# Changing a minibinder against FMN-dependent NADPH-azoreductase

The target was a bacterial FMN-dependent NADPH-azoreductase.

Target sequence: MITVLFGGSRPEGNTAQLTKMALKGHDYEWFDLTQYRLNPVRDVRHDGSVITVYEDDYKKIIDKVLASDTVIFASPVYWYSLSASLKAFIDHWSETLMDPDYRDFKTKMSEKDFRLIIVGGDFPKVKAKPCITQMKYSLEFLGGTLSGYIIGTAEKPGDIKKDSYALDRAQEWQETLSRNE

Starting minibinder: MISEEVMYILKNKKDRDEQFNAAFAALKKYSKKSGLTLDEVQEIAEDAQEAFYNGDEESAKEILEALE

Backbone model:
Amino acid sequence: MITVLFGGSRPEGNTAQLTKMALKGHDYEWFDLTQYRLNPVRDVRHDGSVITVYEDDYKKIIDKVLASDTVIFASPVYWYSLSASLKAFIDHWSETLMDPDYRDFKTKMSEKDFRLIIVGGDFPKVKAKPCITQMKYSLEFLGGTLSGYIIGTAEKPGDIKKDSYALDRAQEWQETLSRNE
Amino acid sequence: MISEEVMYILKNKKDRDEQFNAAFAALKKYSKKSGLTLDEVQEIAEDAQEAFYNGDEESAKEILEALE
């Protein structure tokens, strides 16, 4: 099972195109995070409060992630960072860590093949590397691993097709992504 | 030497994407006999380009020479 968490604002833009190319011939679930409500997360770790499950769409997304073998985060580079919608999803991990309904959260996250696709217009292969580091450390805190990533360069619609490196890496993922891993 | 080839690319190609693509392609050819994975090749190309971009040619060269 492959699940994509897409944080872009353009469902047919460069990031979505690259991600779909990497997944050509595979079955996957696609979550356009901009179409889901992800409320701001309150930090209650230290004030003794009982965790309040937010009335938003997080649970349906995280439940699908936890049932998946492979999870792909796909985000345009916005201000040299991950998109706000993807970051909002990641921020909810604080609540999941303390939720007794998710006692196996870290165990399940440690078993997954996590990958990241980002696309930016301003020298992203250097300037967007902090996105990679952020995801890597976030997953490592949970006991998971970032198994691979692709940084694509594109400014205008369709520009991703000019990045032969990104296309080659997407083709390699298309051929090597496991149906069971 | 792969380090000399990649340093030549970094010094002589001015377009950053063409520079990266050429460096990656050279390292990919080298990796076929050295046992490096494409993920490792990607990180090496990224680190060398970043060091070079930041004006640290010595670090870029050291990164690449570690392959030899």
């Amino acid at each position: 099972m492959i699940t994509v968490l897409f944080g872009g604002s353009r469902p047919e833009g460069n990031t979505a195109q690259l991600t779909k190319m990497a997944l050509k011939g595979h079955d996957y679930e696609w979550f356009d995070l901009t179409q889901y409500r992800l409320n701001p997360v309150r930090d209650v770790r230290h004030d003794g409060s009982v965790i309040t499950v937010y009335e938003d769409d997080y649970k349906k997304i995280i439940d699908k992630v936890l049932a998946s073998d492979t999870v792909i985060f796909a985000s345009p580079v916005y201000w040299y960072s991950l998109s706000a919608s993807l970051k909002a999803f990641i921020d909810h991990w604080s609540e999941t860590l303390m939720d007794p309904d998710y006692r196996d959260f870290k165990t399940k996250m440690s078993e997954k093949d996590f990958r990241l696709i980002i696309v930016g217009g301003d020298f992203p292969k250097v300037k967007a590397k902090p996105c990679i580091t952020q995801m890597k450390y976030s997953l490592e805190f949970l006991g998971g691993t970032l198994s691979g990533y692709i940084i694509g360069t594109a400014e205008k619609p369709g520009d991703i097709k000019k990045d032969s490196y990104a296309l080659d890496r997407a083709q390699e993922w298309q051929e090597t992504l496991s149906r069971n891993e | 030497m792969i380090s000399e080839e990649v340093m030549y690319i970094l010094k002589n190609k001015k377009d950053r994407d063409e520079q990266f693509n050429a460096a990656f392609a050279a390292l990919k050819k080298y990796s076929k006999k050295s046992g490096l994975t494409l993920d490792e090749v990607q990180e090496i190309a990224e680190d060398a380009q970043e060091a070079f971009y930041n004006g640290d040619e010595e670090s870029a060269k050291e990164i690449l020479e570690a392959l030899e």

Every interface described here was generated by a model, and every effect on binding was predicted from those structures rather than measured.

## Helix 2 and the contact with target F123

The first variant carried D17E, in the binder's helix 2, where D17 formed a salt bridge with target K125 and both touched and hydrogen-bonded to target T153. The predicted effect was neutral, and the baseline stayed as it was. E17 kept those contacts but lay near the like charge of target D163, so the extra reach apparently offered no net gain.

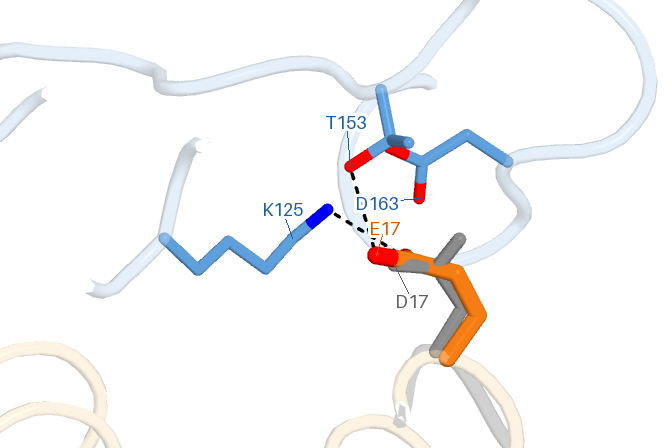
D17E beside target K125, T153 and D163, with the old side chain in gray, the new one in orange and target residues in blue. Only one of the repeated predictions is pictured each time, with dashes for its possible hydrogen bonds; the discussion ignores those that don't recur across predictions.

F24M replaced a helix 2 ring that rested against target Y165 and R169. This variant was far less likely to bind, by the model. It could not be placed reliably on the target, though flexible methionine plausibly lacked the flat surface this position needed.

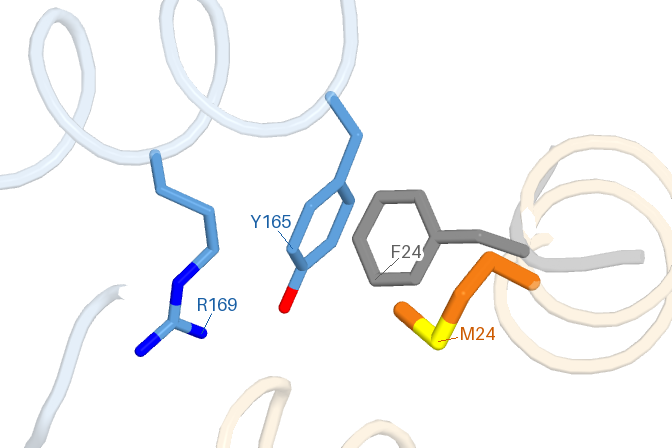
F24M with target Y165 and R169.

In helix 3, Q49T shortened a side chain that leaned on target F123. The result was a better predicted binder and became the baseline. T49 only grazed target F123 and V126, which hardly explained the gain. A shift elsewhere may have helped: binder N21 traded its hydrogen bond to target S164 for bonds to K125 and D163, and settled against Y165.

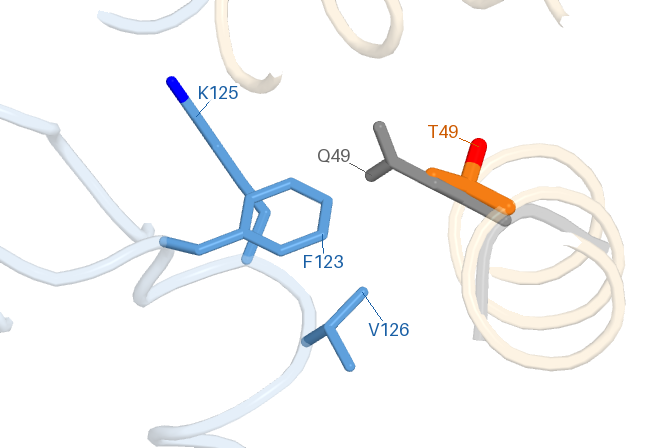
Q49T with target F123, K125 and V126.

D17K reversed the charge of the binder residue contacting target K125 and T153. The predicted effect was strongly negative, and no dependable binding arrangement emerged. Since glutamate had been tolerated, repulsion between the new lysine and target K125 was a likely cause.

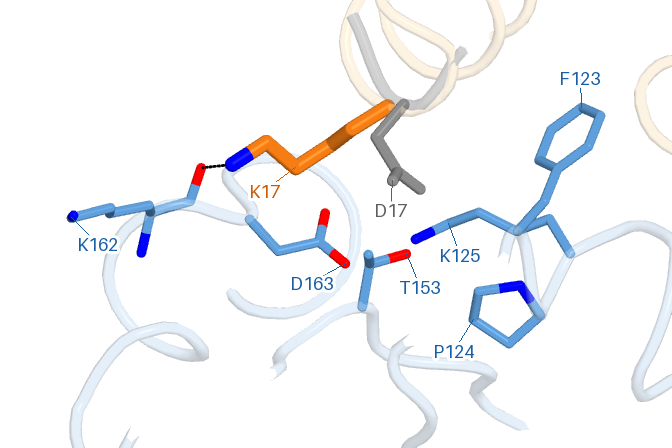
D17K among target F123, P124, K125, T153, K162 and D163.

## Along the target helix bearing Y165

L38F put a ring where a helix 3 leucine touched target E172. By the model, this variant was less likely to bind. F38 reached target R169 as well as E172, so the contacts alone did not explain the decline; perhaps the rigid ring fitted awkwardly.

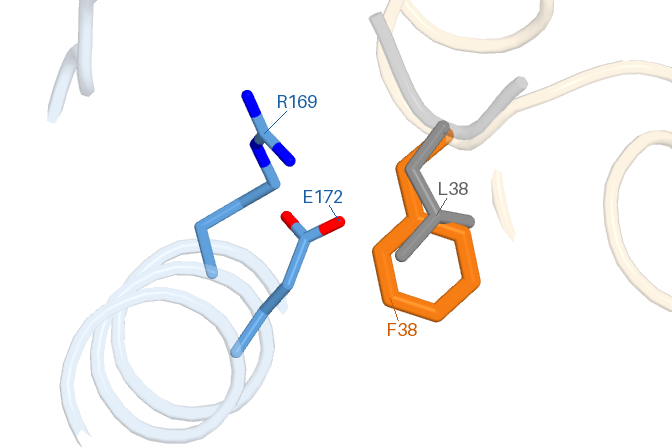
L38F with target R169 and E172.

F20L changed the helix 2 phenylalanine lying against target K125 and Y165. It gave a much poorer predicted binder, whose position on the target was uncertain. Leucine is also hydrophobic, which suggested that the ring's size and shape mattered.

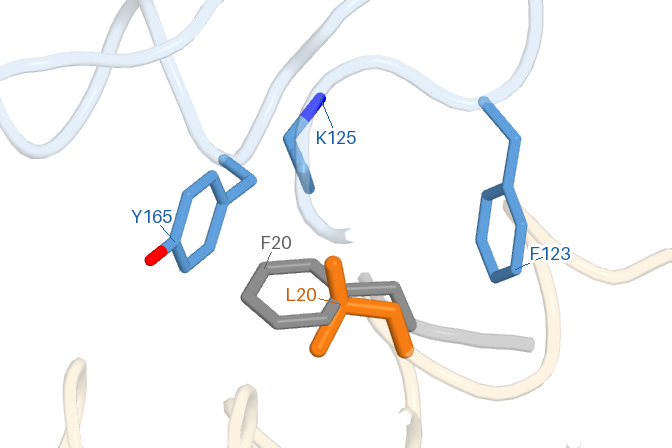
F20L with target F123, K125 and Y165.

Binder K28 formed a salt bridge with target D168, and K28F exchanged it for an uncharged ring. The predicted effect was large and negative. The model found no convincing complex, but phenylalanine could not have paired with the acid, and that loss probably contributed.

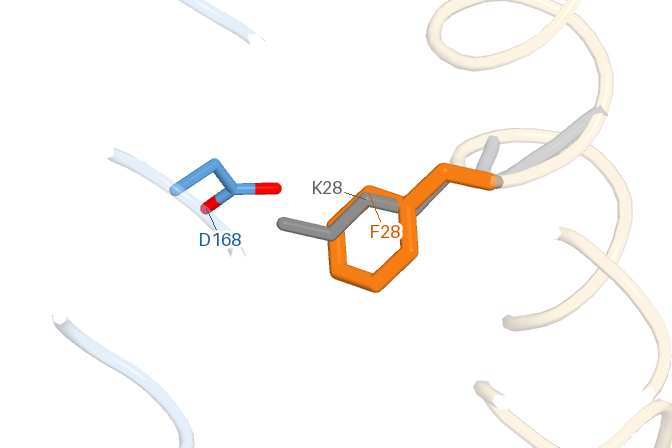
K28F, laid onto the earlier design's pose, with target D168.

F24M was then tried on the Q49T baseline, where binder F24 contacted only target Y165. The variant was far less likely to bind, by the model. M24 still touched Y165, but binder D17 lost its salt bridge to target K125, and binder N21 lost its hydrogen bonds to target K125 and D163. The ring may have helped seat the rest of helix 2.

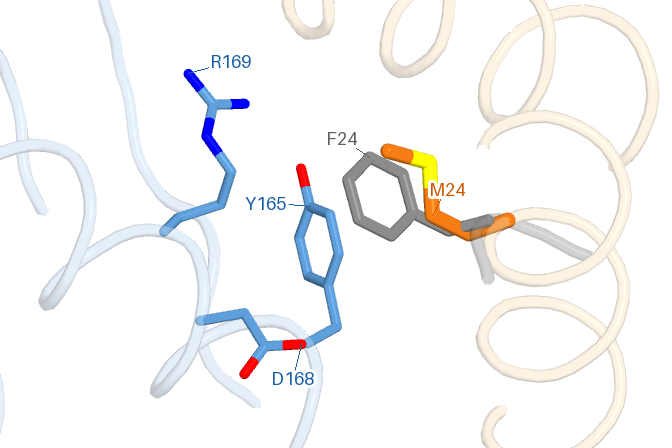
F24M with target Y165, D168 and R169.

## Around target K127, Y149 and D163

Y53V removed a helix 3 tyrosine that lay against target F123 and K127 and hydrogen-bonded to the latter. This made a poorer predicted binder. V53 retained only F123, apparently being too short to reach K127. Elsewhere, binder R16 gained a salt bridge with target D122, while binder N21 lost its bond to target K125.

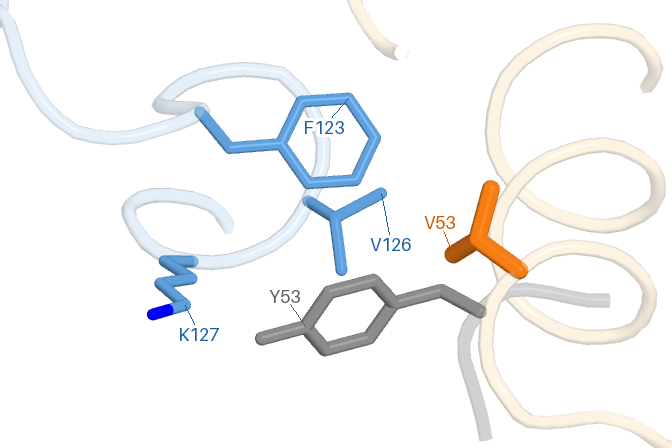
Y53V with target F123, V126 and K127.

Q42Y altered a helix 3 glutamine that nestled against target Y149 and Y165, with hydrogen bonds to the Y149 backbone and to Y165 and R169. The predicted effect was strongly negative, with no trustworthy placement of the binder. Tyrosine was probably unable to reproduce the bonding of a compact amide, which both donates and accepts hydrogen bonds.

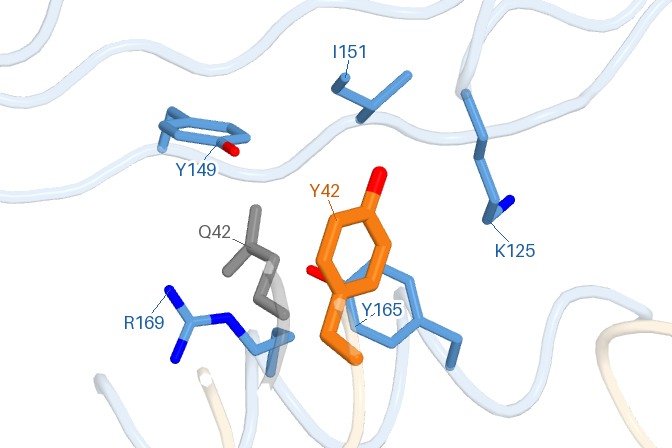
Q42Y among target K125, Y149, I151, Y165 and R169.

N21H replaced the binder asparagine that hydrogen-bonded to target K125 and D163 and touched Y165. The model made this variant less likely to bind. H21 kept D163 and Y165 but not K125, and the salt bridges from binder D17 and K28 disappeared. The larger ring may have nudged helix 2 out of position.

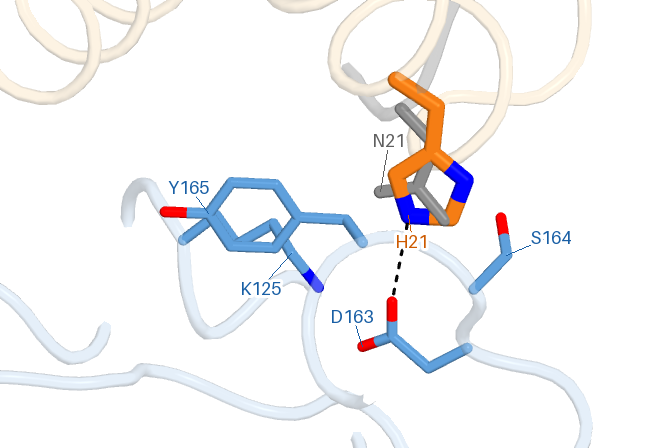
N21H with target K125, D163, S164 and Y165.

## The surface spanning target Y149 and Y165

E46I changed a helix 3 glutamate that lay against target K129 and Y149 and hydrogen-bonded to Y149. The variant was a far better predicted binder, and the change joined Q49T in the baseline. I46 touched both residues without the hydrogen bond, while binder N21 lost its bond to target K125. A hydrophobic side chain probably suited the tyrosine ring and the lysine's carbon chain, and avoided the cost of partly burying a charge.

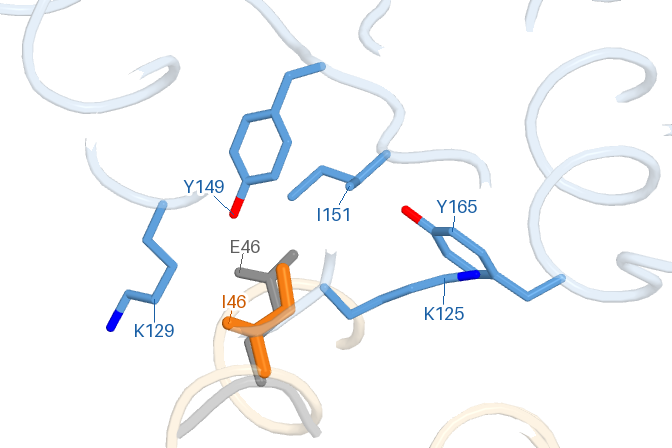
E46I among target K125, K129, Y149, I151 and Y165.

Q42I put the same side chain one turn away, replacing the glutamine bonded to target Y149, Y165 and R169. This variant was far less likely to bind, by the model, and its docking was unresolved. Isoleucine's side chain cannot form hydrogen bonds, so it would probably have left the glutamine's partners unsatisfied.

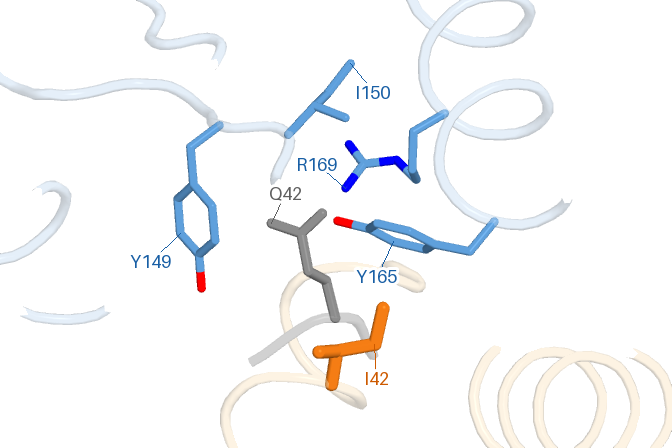
Q42I, laid onto the earlier design's pose, with target Y149, I150, Y165 and R169.

F24Y added a hydroxyl to the binder ring resting on target Y165 and R169. The predicted effect was positive, and the change was carried forward. Y24 kept both contacts and also touched and hydrogen-bonded to target D168. Binder L38, I46 and Y53 gained contacts with target R169, K125 and V126 respectively, although binder D17 lost its hydrogen bond to target T153. Unlike methionine, tyrosine preserved the ring, and its new polar partner likely added to the fit.

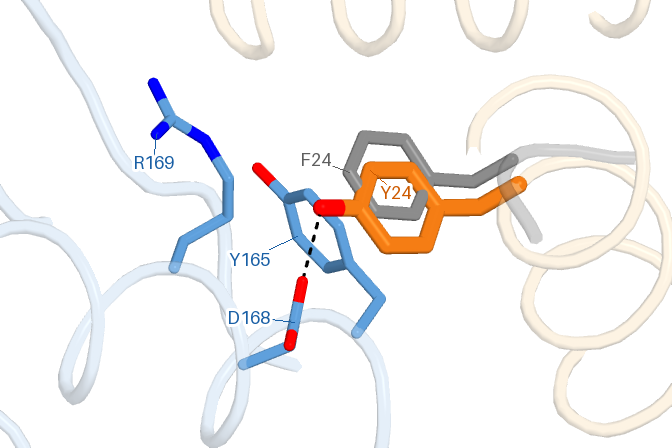
F24Y with target Y165, D168 and R169.

Q42D introduced a shorter, acidic residue where binder Q42 still bonded to target Y149, Y165 and R169. It produced a much poorer predicted binder. D42 hydrogen-bonded to Y165 and formed a salt bridge with R169, but no longer reached Y149, and binder L38 and I46 lost their newly gained contacts. The added charge pair apparently could not replace glutamine's reach and its bond to the target backbone.

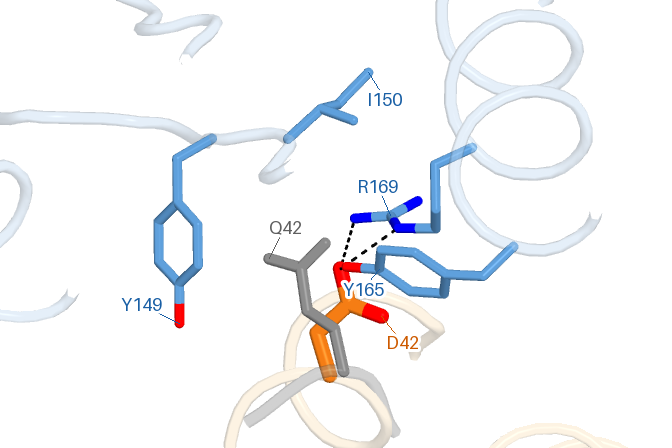
Q42D with target Y149, I150, Y165 and R169.

E43Y enlarged a helix 3 residue that only brushed target Y149. The predicted effect was strongly negative. Y43 made fuller contact with Y149, and binder R16 and D17 gained salt bridges with target D122 and K125. However, binder L38 lost target R169 and binder I46 lost target K125, as with Q42D. The ring may have displaced helix 3, though the contacts did not clearly account for so large a drop.

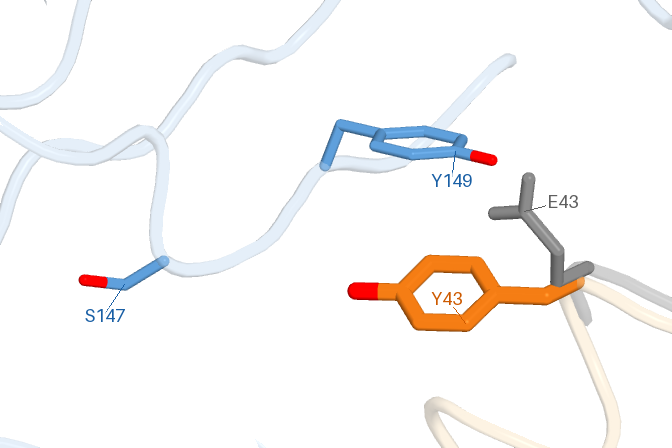
E43Y with target S147 and Y149.

## The whole interface

The best design carried Q49T+E46I+F24Y. It was a far better predicted binder than the start, and its interface was modelled with confidence.

Final sequence: MISEEVMYILKNKKDRDEQFNAAYAALKKYSKKSGLTLDEVQEIAIDATEAFYNGDEESAKEILEALE

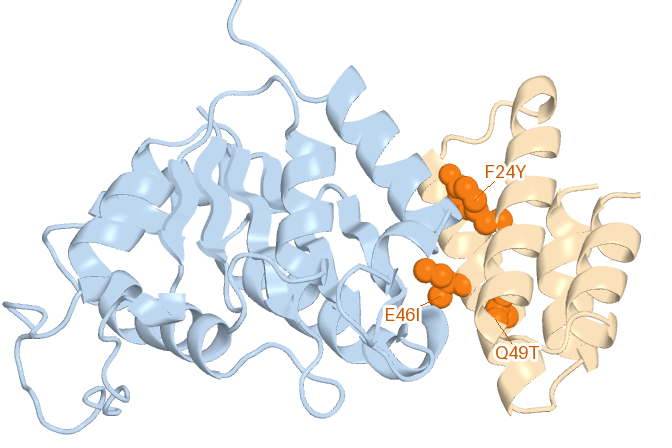
The final complex, with the target in pale blue, the binder in pale orange and side chains that differ from the start as orange spheres.

On binder helix 2, the predictions favored aromatic rings against target Y165: phenylalanine at 20 and tyrosine at 24, whose hydroxyl also reached target D168. Around them, they favored an acid at 17, asparagine over histidine at 21, and lysine at 28 to pair with D168.

On helix 3, they favored glutamine at 42, linking the target's Y149 backbone to Y165 and R169, and hydrophobic isoleucine at 46 against target Y149 and K129. Leucine at 38, threonine at 49 and tyrosine at 53 were each preferred to the one alternative compared. Binder D39, D47 and E50 formed salt bridges with target R169 or K129, but were never varied.

The changes to avoid, by these predictions, were removing the rings at binder positions 20, 24 or 53, placing a positive charge at 17, giving up the lysine at 28, replacing Q42, and adding aromatic bulk at 38 or 43, even where that bulk made new contacts.